Interviewer: The target is the guanine nucleotide exchange domain-containing protein of the translation elongation factor EF1B beta/delta family, from the DPANN group.

Target sequence: MGMAMAVYRIYPEENADLAQLVDEISKIDKVKSVQREPIAFGLEVIKVGILFDDKKDKPEETEEKIRSLAGVREMESLDVTLIS

Starting nanobody, numbered sequentially: QVQLQESGGGLVQAGGSLRLSCTYSGQTSGIEALGWFRQAPGKERETVATIKSRSGGTQYADAVKGRFTISRDNAKDTVYLEMNSLKPEDTAVYYCASFSILGPGNEETNWGQGTQVTVSS

Co-folded model of the target and the binder:
Amino acid sequence: MGMAMAVYRIYPEENADLAQLVDEISKIDKVKSVQREPIAFGLEVIKVGILFDDKKDKPEETEEKIRSLAGVREMESLDVTLIS
Amino acid sequence: QVQLQESGGGLVQAGGSLRLSCTYSGQTSGIEALGWFRQAPGKERETVATIKSRSGGTQYADAVKGRFTISRDNAKDTVYLEMNSLKPEDTAVYYCASFSILGPGNEETNWGQGTQVTVSS
Repeated sequence: MGMAMAVYRIYPEENADLAQLVDEISKIDKVKSVQREPIAFGLEVIKVGILFDDKKDKPEETEEKIRSLAGVREMESLDVTLIS
Repeated sequence: QVQLQESGGGLVQAGGSLRLSCTYSGQTSGIEALGWFRQAPGKERETVATIKSRSGGTQYADAVKGRFTISRDNAKDTVYLEMNSLKPEDTAVYYCASFSILGPGNEETNWGQGTQVTVSS
């Protein structure tokens, strides 16, 4: 079984409704965790984990769905780890 | 990096007013927020007020709400702290700071040298 976890940090637009954005990200297929995290100066980011089959799935498809949501300004990859 | 320089500190009587200024320069395009912080002798540094770079949204510590105002002049690359109804407990070194996001895992907080505010009773 070739399962992998990719972790991303989402930088929201300043006026985004973070509770709504978390809910929308949570509904995307393969998304397994979505957490708001404070970073500094009253700003928050969203940490997202996706679980995918590294031999069958292309994580870019899930990434594109996240990037396309209203309120997502920037998305960066933090880590990719095999879980088998 | 972002360079920050505070000015406007001094000695003022209780009930008085003071305006702090902070000019910032350098790699300013990555700034996400600016803020004023203060540290009294023997205490930890605490947040006073912050302002978000794009929206201008502000937040204030409870102790200063209604008395202090943070504002920004983008044309002059300057952030201000207007302090009214000053109390002896506002005595502290006041620091200007910026928070920048420059890329993946590349977050930066930059601090000014501080300006002393002393409120006498």

Designer: Every structure and change in binding here is a computational prediction, not a laboratory measurement.

Interviewer: Is binding gained or reduced when the nanobody has threonine in place of Ser53, valine in place of Pro104 and arginine in place of Glu107?

Designer: Reduced, by prediction, so the starting design remains the incumbent. Ser53 grazes target Glu14, Pro104 rests against target Glu76, and Glu107 forms a salt bridge with target Arg9. The variant has no reliable pose. Arginine may repel Arg9, though no substitution is isolated.

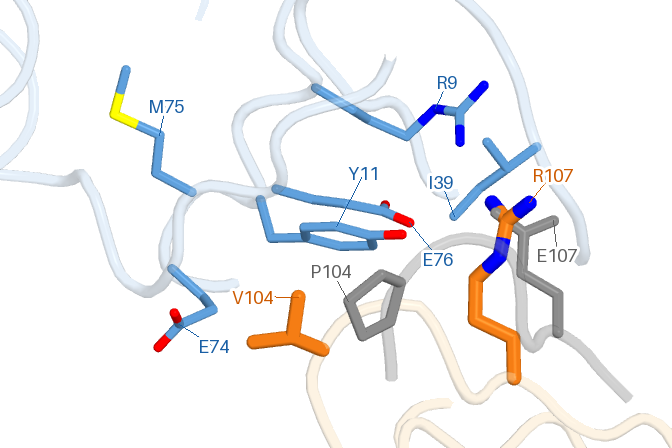
Arginine at 107 and valine at 104 near target Arg9 and Glu76, with old side chains gray, new ones orange and target residues blue. Only one of the repeated predictions is pictured each time, with dashes for its possible hydrogen bonds; only those that persist from model to model count as bonds in the text.

Interviewer: Does arginine in place of Ser53, with serine in place of Ile101, make a stronger binder or a weaker one?

Designer: A weaker one in the model, with no dependable placement. Ile101, in CDR3, lies against target Tyr11, and small, polar serine would probably cover that ring poorly. The bulkier residue at 53 could also contribute.

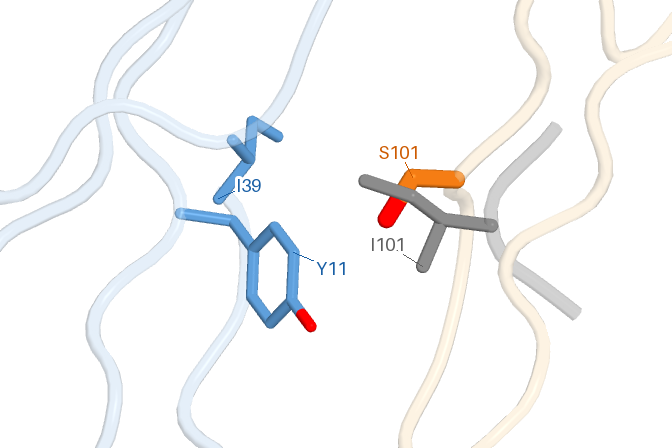
Serine in place of Ile101, with target Tyr11 and Ile39.

Interviewer: Is histidine in place of Ser55, with tryptophan in place of Phe99, predicted to strengthen or weaken binding?

Designer: To weaken it. Ser55, in CDR2, hydrogen-bonds to target Glu14, while Phe99, in CDR3, nestles against target Ile39, Ala40, Phe41 and Leu43. The variant's position is uncertain, perhaps because larger rings crowd these sites.

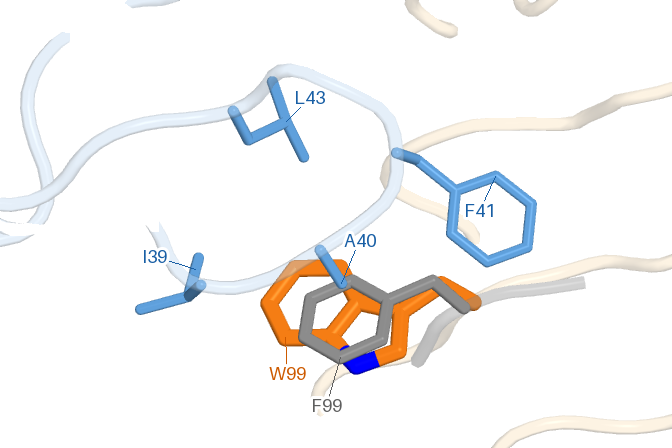
Tryptophan in place of Phe99, with target Ile39, Ala40, Phe41 and Leu43.

Interviewer: Is tyrosine in place of Phe99, with tryptophan in place of Pro104, likely to strengthen binding?

Designer: No, it is probably neutral, and the incumbent stays. Tyrosine keeps phenylalanine's contacts, as suits a similar ring. Trp104 trades proline's packing against target Glu76 for a backbone hydrogen bond, and the binder's Lys52 now touches target Glu14.

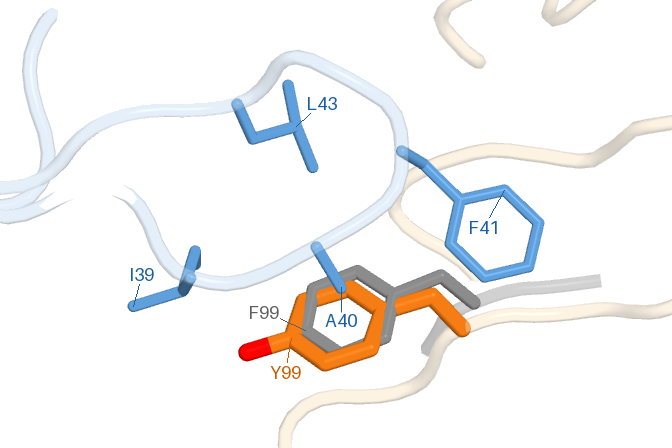
Tyrosine in place of Phe99, with target Ile39, Ala40, Phe41 and Leu43.

Interviewer: Do tyrosine in place of Glu32, glutamate in place of Ala33 and glutamate in place of Ser55 enhance binding?

Designer: No, predicted binding falls sharply, and no trustworthy pose emerges. Tyrosine cannot make Glu32's salt bridge to target Arg73. The new acids replace residues touching the target's hydrophobic Phe41 and acidic Glu14, both plausibly poor neighbours for negative charge.

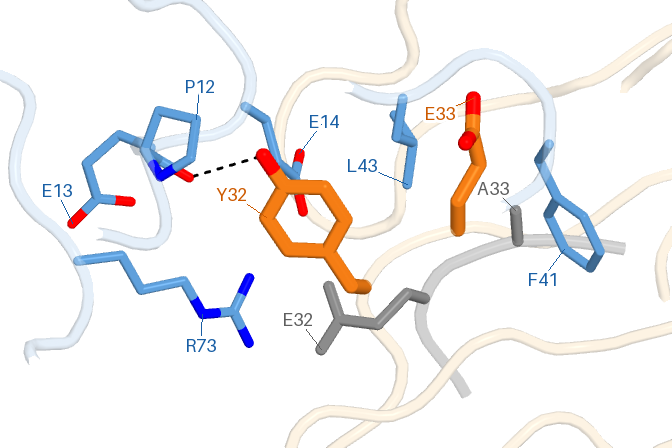
Tyrosine at 32 and glutamate at 33, with target Glu14, Phe41 and Arg73.

Interviewer: Is binding gained or reduced with arginine in place of Ala97 and tyrosine in place of Phe99?

Designer: Greatly reduced, in a prediction that cannot place the binder reliably. Tyrosine was tolerated earlier, so suspicion falls on arginine. Ala97 sits against target Phe41, where a long, charged side chain may not fit.

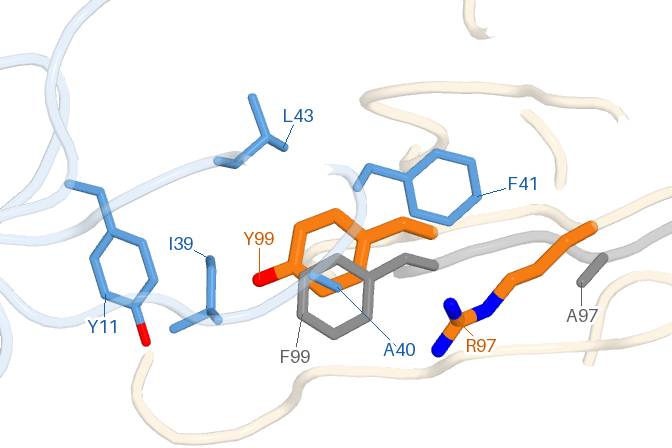
Arginine at 97 and tyrosine at 99, with target Ile39, Phe41 and Leu43.

Interviewer: Is the binder stronger or weaker with leucine in place of Phe99, proline in place of Glu107 and glutamate in place of Thr109?

Designer: Weaker, as modelled, with no settled pose. The variant gives up the ring at 99 and the acid pairing with target Arg9, and alters a neighbour of target Phe41 at 109. Their effects cannot be separated.

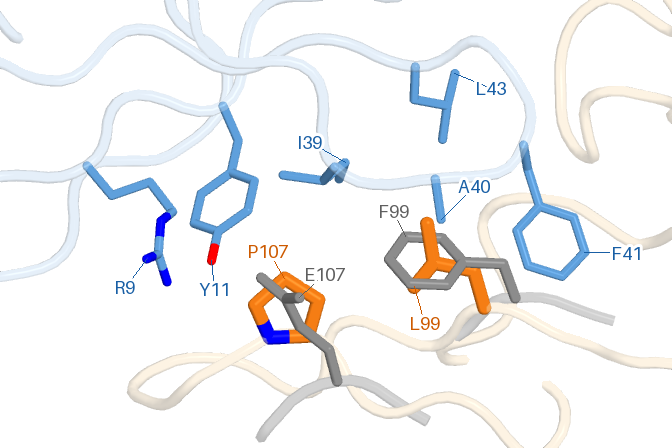
Leucine at 99 and proline at 107, with target Arg9, Ile39 and Phe41.

Interviewer: Should serine in place of Gly35, with serine in place of Phe99, strengthen or weaken binding?

Designer: It is predicted to weaken it, leaving the docking uncertain. Gly35 only brushes target Phe41, whereas Phe99 covers the surrounding hydrophobic patch, so losing that ring seems the likelier cause.

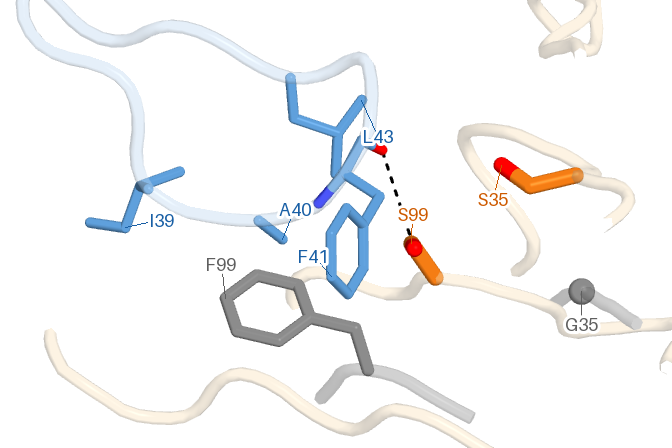
Serines at 35 and 99, with target Ile39, Ala40, Phe41 and Leu43.

Interviewer: Is arginine in place of Ile101, with glutamate in place of Thr109, likely to strengthen binding?

Designer: Yes, likely, and this becomes the incumbent. Arg101 keeps isoleucine's contact with target Tyr11, adds a hydrogen bond to it, and forms salt bridges with target Glu74 and Glu76, despite the like charge of target Arg73 nearby. Glu109 lies against target Phe41 as threonine did, and Lys52 reaches target Glu14. The charge pairing may help, but neither substitution is tested alone.

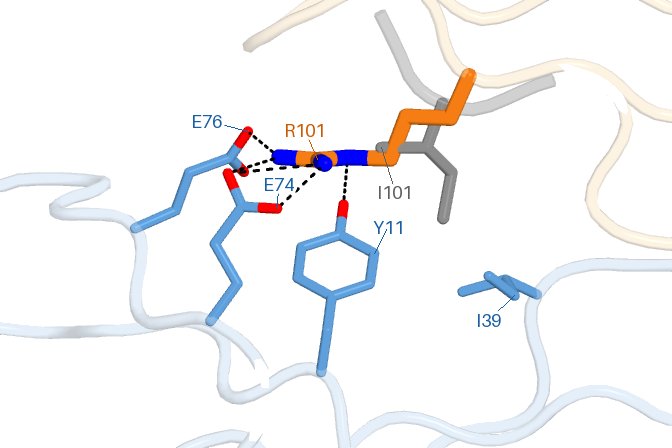
Arginine in place of Ile101, with target Tyr11, Glu74 and Glu76.

Interviewer: Does aspartate in place of Glu32, with isoleucine in place of Leu34, enhance binding?

Designer: No, computed binding drops. Asp32 retains the salt bridge to target Arg73 and still sits near the like-charged target Glu14. Residue 34 skims target Phe41 either way. The binder's Arg54 loses its packing against Arg73, but the contacts otherwise explain little.

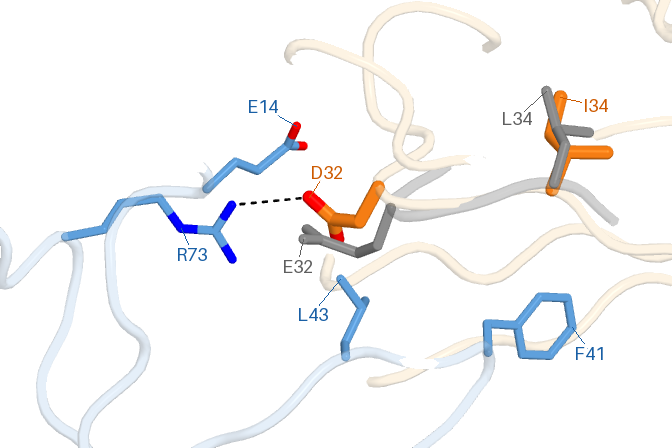
Aspartate at 32 and isoleucine at 34, with target Glu14, Phe41 and Arg73.

Interviewer: Is binding gained or reduced with aspartate in place of Glu32, isoleucine in place of Leu34 and alanine in place of Phe99?

Designer: Heavily reduced, by prediction. Only Ala99 distinguishes this from the previous variant, and now no credible pose remains. A methyl group presumably cannot fill the ring's space against target Ile39 through Phe41 and Leu43.

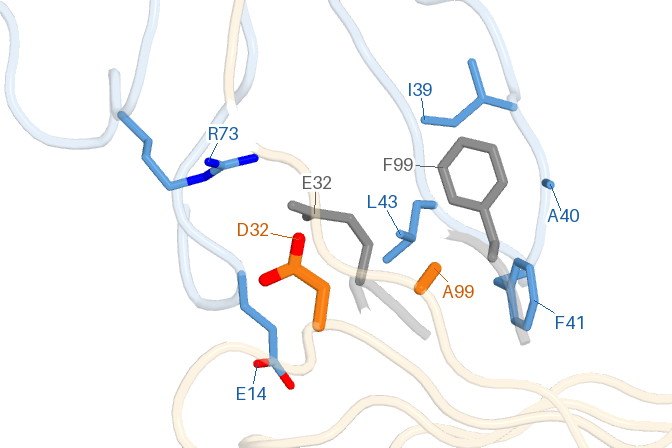
Alanine at 99 and aspartate at 32, with target Phe41, Leu43 and Arg73.

Interviewer: Does leucine in place of Ala97, with isoleucine in place of Gly103, give a stronger or weaker binder?

Designer: A much weaker one in the model, without a convincing pose. Leucine, like arginine, may be too large beside target Phe41. Gly103 has no consistent target contact, but replacing it could distort CDR3.

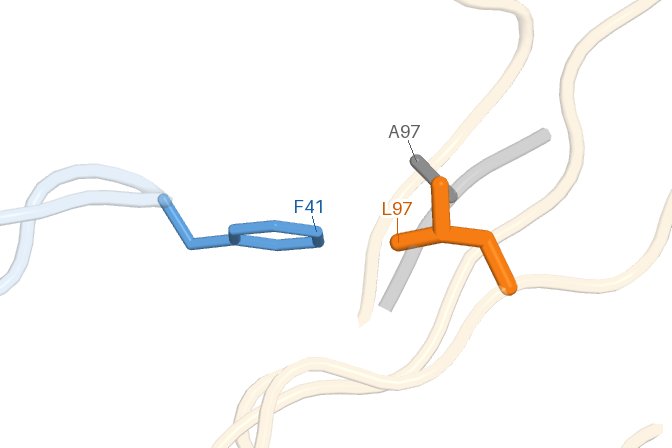
Leucine in place of Ala97, with target Phe41.

Interviewer: Is threonine in place of Ala33, with leucine in place of Phe99, predicted to strengthen or weaken binding?

Designer: To weaken it greatly, with the binder's placement unresolved. Both original residues touch target Phe41 and Leu43. Branched threonine may crowd them, and leucine, although hydrophobic, lacks a flat aromatic face.

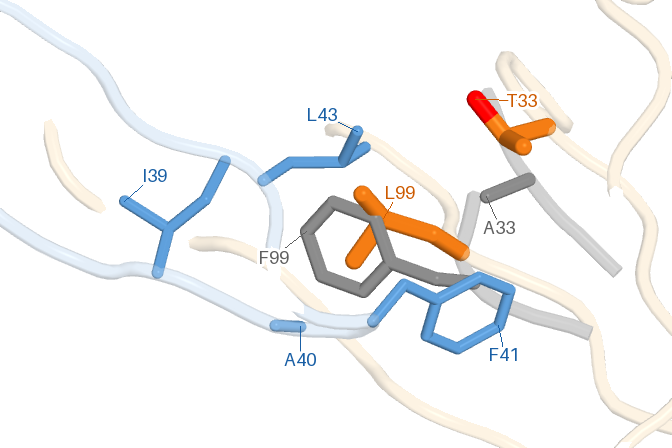
Threonine at 33 and leucine at 99, with target Phe41 and Leu43.

Interviewer: Is glycine in place of Ala33, with tyrosine in place of Ser53, likely to strengthen binding?

Designer: No, it probably weakens it. Without alanine's methyl, this CDR1 position hardly reaches target Phe41 and Leu43, which may explain the loss. Tyr53, like serine, merely grazes target Glu14.

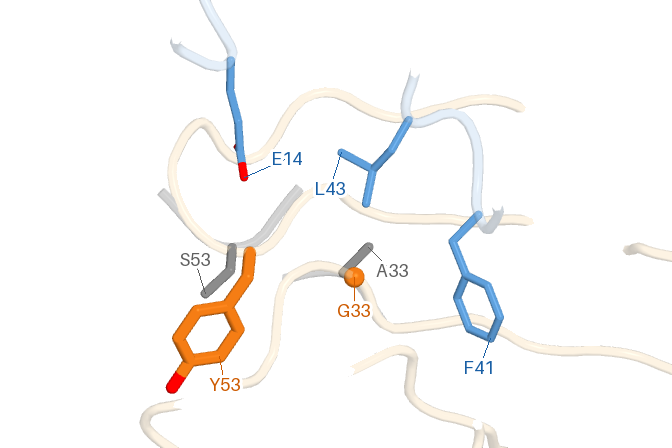
Glycine at 33 and tyrosine at 53, with target Glu14, Phe41 and Leu43.

Interviewer: Do aspartate in place of Glu32, isoleucine in place of Arg101 and alanine in place of Pro104 enhance binding?

Designer: Yes, predicted binding improves, making this the incumbent, with Glu109 retained. Asp32 keeps the bridge to target Arg73 and now avoids target Glu14. Ile101 gives up arginine's salt bridges but lies against target Tyr11 and Arg73, making a backbone hydrogen bond to the latter. Ala104 still touches target Glu76. Elsewhere, Arg54 loses its packing with Arg73, and Glu107 its bridge to target Arg9. Less charge repulsion may help, though aspartate also appeared in weaker variants, so the credit belongs to the combination.

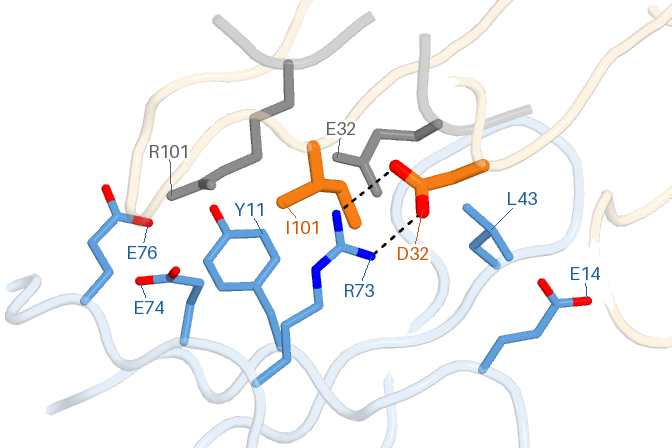
Isoleucine at 101 and aspartate at 32, with target Tyr11, Glu14 and Arg73.

Interviewer: Is binding gained or reduced with tyrosine in place of Ala33 and aspartate in place of Ser55?

Designer: Steeply reduced in the prediction, with no reliable arrangement. Tyrosine may overfill alanine's space by target Phe41 and Leu43, and aspartate puts negative charge where serine hydrogen-bonds to target Glu14.

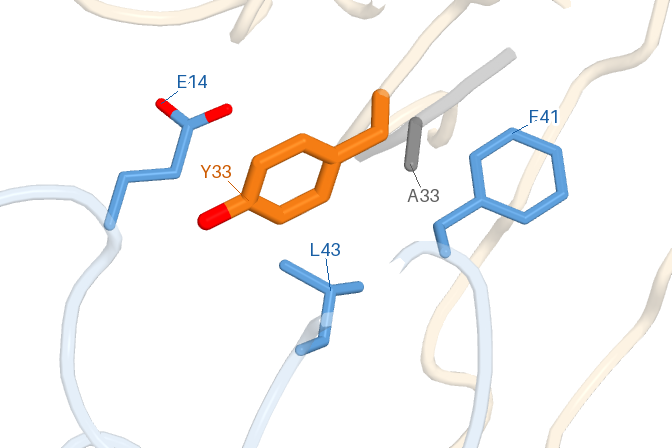
Tyrosine in place of Ala33, with target Glu14, Phe41 and Leu43.

Interviewer: Is the binder stronger or weaker with leucine in place of Asp32, arginine in place of Ser53 and histidine in place of Ile101?

Designer: Far weaker, as computed. Leu32 touches target Leu43 but forfeits the Arg73 salt bridge. His101 also leaves Arg73, hydrogen-bonding to target Tyr11 and Glu76. Arg53 scarcely meets target Glu14, and Arg54 loses its bridge there. New backbone hydrogen bonds from Ala104 and Gly105 to Glu76 apparently cannot compensate.

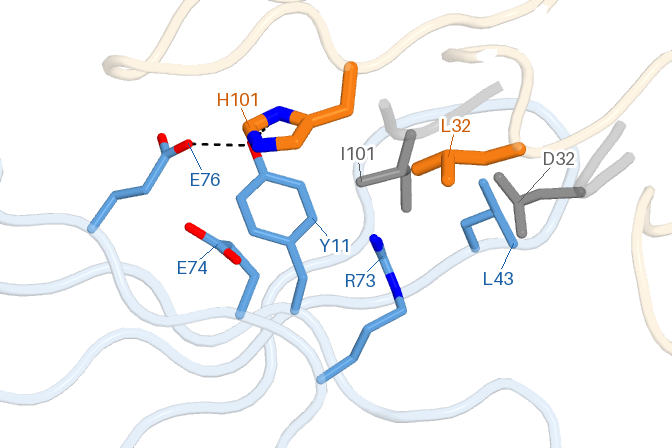
Histidine at 101 and leucine at 32, with target Tyr11, Leu43, Arg73 and Glu76.

Interviewer: Should tyrosine in place of Glu107, with methionine in place of Glu109, strengthen or weaken binding?

Designer: It is expected to weaken it. Tyr107 keeps glutamate's contact with target Ile39 but loses its hydrogen bond and packing with target Tyr11, a plausible cost. Met109 simply preserves contact with target Phe41. Other contacts shift, with Ile101 moving from target Arg73 to Ile39, and Ala33 leaving target Leu43.

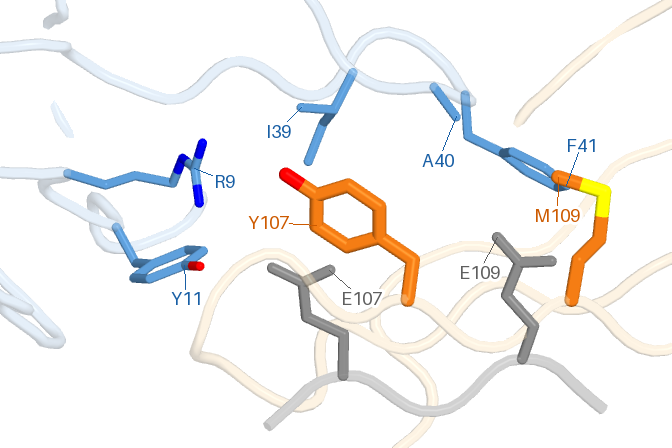
Tyrosine at 107 and methionine at 109, with target Tyr11, Ile39 and Phe41.

Interviewer: Is glycine in place of Lys52, with lysine in place of Gln59, likely to strengthen binding?

Designer: Yes, likely, so it becomes the incumbent. Glycine largely gives up Lys52's contacts with target Glu14 and Leu43. Lys59 rests against target Gly42 and hydrogen-bonds to its backbone, which glutamine hardly reached. Arg54 switches its salt bridge from Glu14 to target Glu13, and both Arg54 and Ser55 meet target Asn15. CDR2 may be settling more comfortably, though neither substitution is isolated.

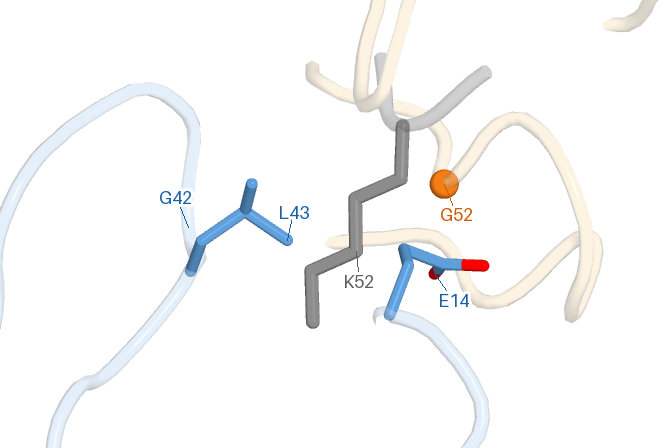
Glycine in place of Lys52, with target Glu14, Gly42 and Leu43.

Interviewer: Which design is best overall?

Designer: That one, carrying Asp32, Gly52, Lys59, Ala104 and Glu109. It is predicted to bind far better than the start, with moderate confidence in its interface.

Its sequence: QVQLQESGGGLVQAGGSLRLSCTYSGQTSGIDALGWFRQAPGKERETVATIGSRSGGTKYADAVKGRFTISRDNAKDTVYLEMNSLKPEDTAVYYCASFSILGAGNEEENWGQGTQVTVSS

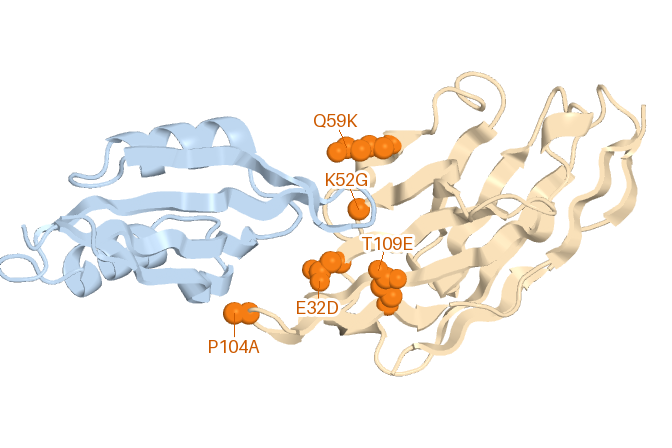
The final complex, with the target pale blue, the binder pale orange and side chains that differ from the start as orange spheres.

Interviewer: What does this target want from a binder?

Designer: The predictions favor a close fit around target Phe41, supplied by the binder's Ala33, Phe37, Thr50, Ala97, Phe99 and Glu109. Position 99 suits phenylalanine or tyrosine, and positions 33 and 97 suit alanine.

Around that core, they favor an acid at 32 for target Arg73, and Arg54 and Ser55 for the target's Glu13 to Asn15 loop. Lysine at 59, paired with glycine at 52, reaches target Gly42. Target Tyr11 is well served by glutamate at 107 and isoleucine at 101, although arginine there also features in an improved design.

They disfavor bulk at 33 or 97, an acid at 55, and tryptophan or a nonaromatic residue at 99. Most of that evidence comes from combined substitutions, and the clearest single lesson is to avoid stripping the ring from position 99.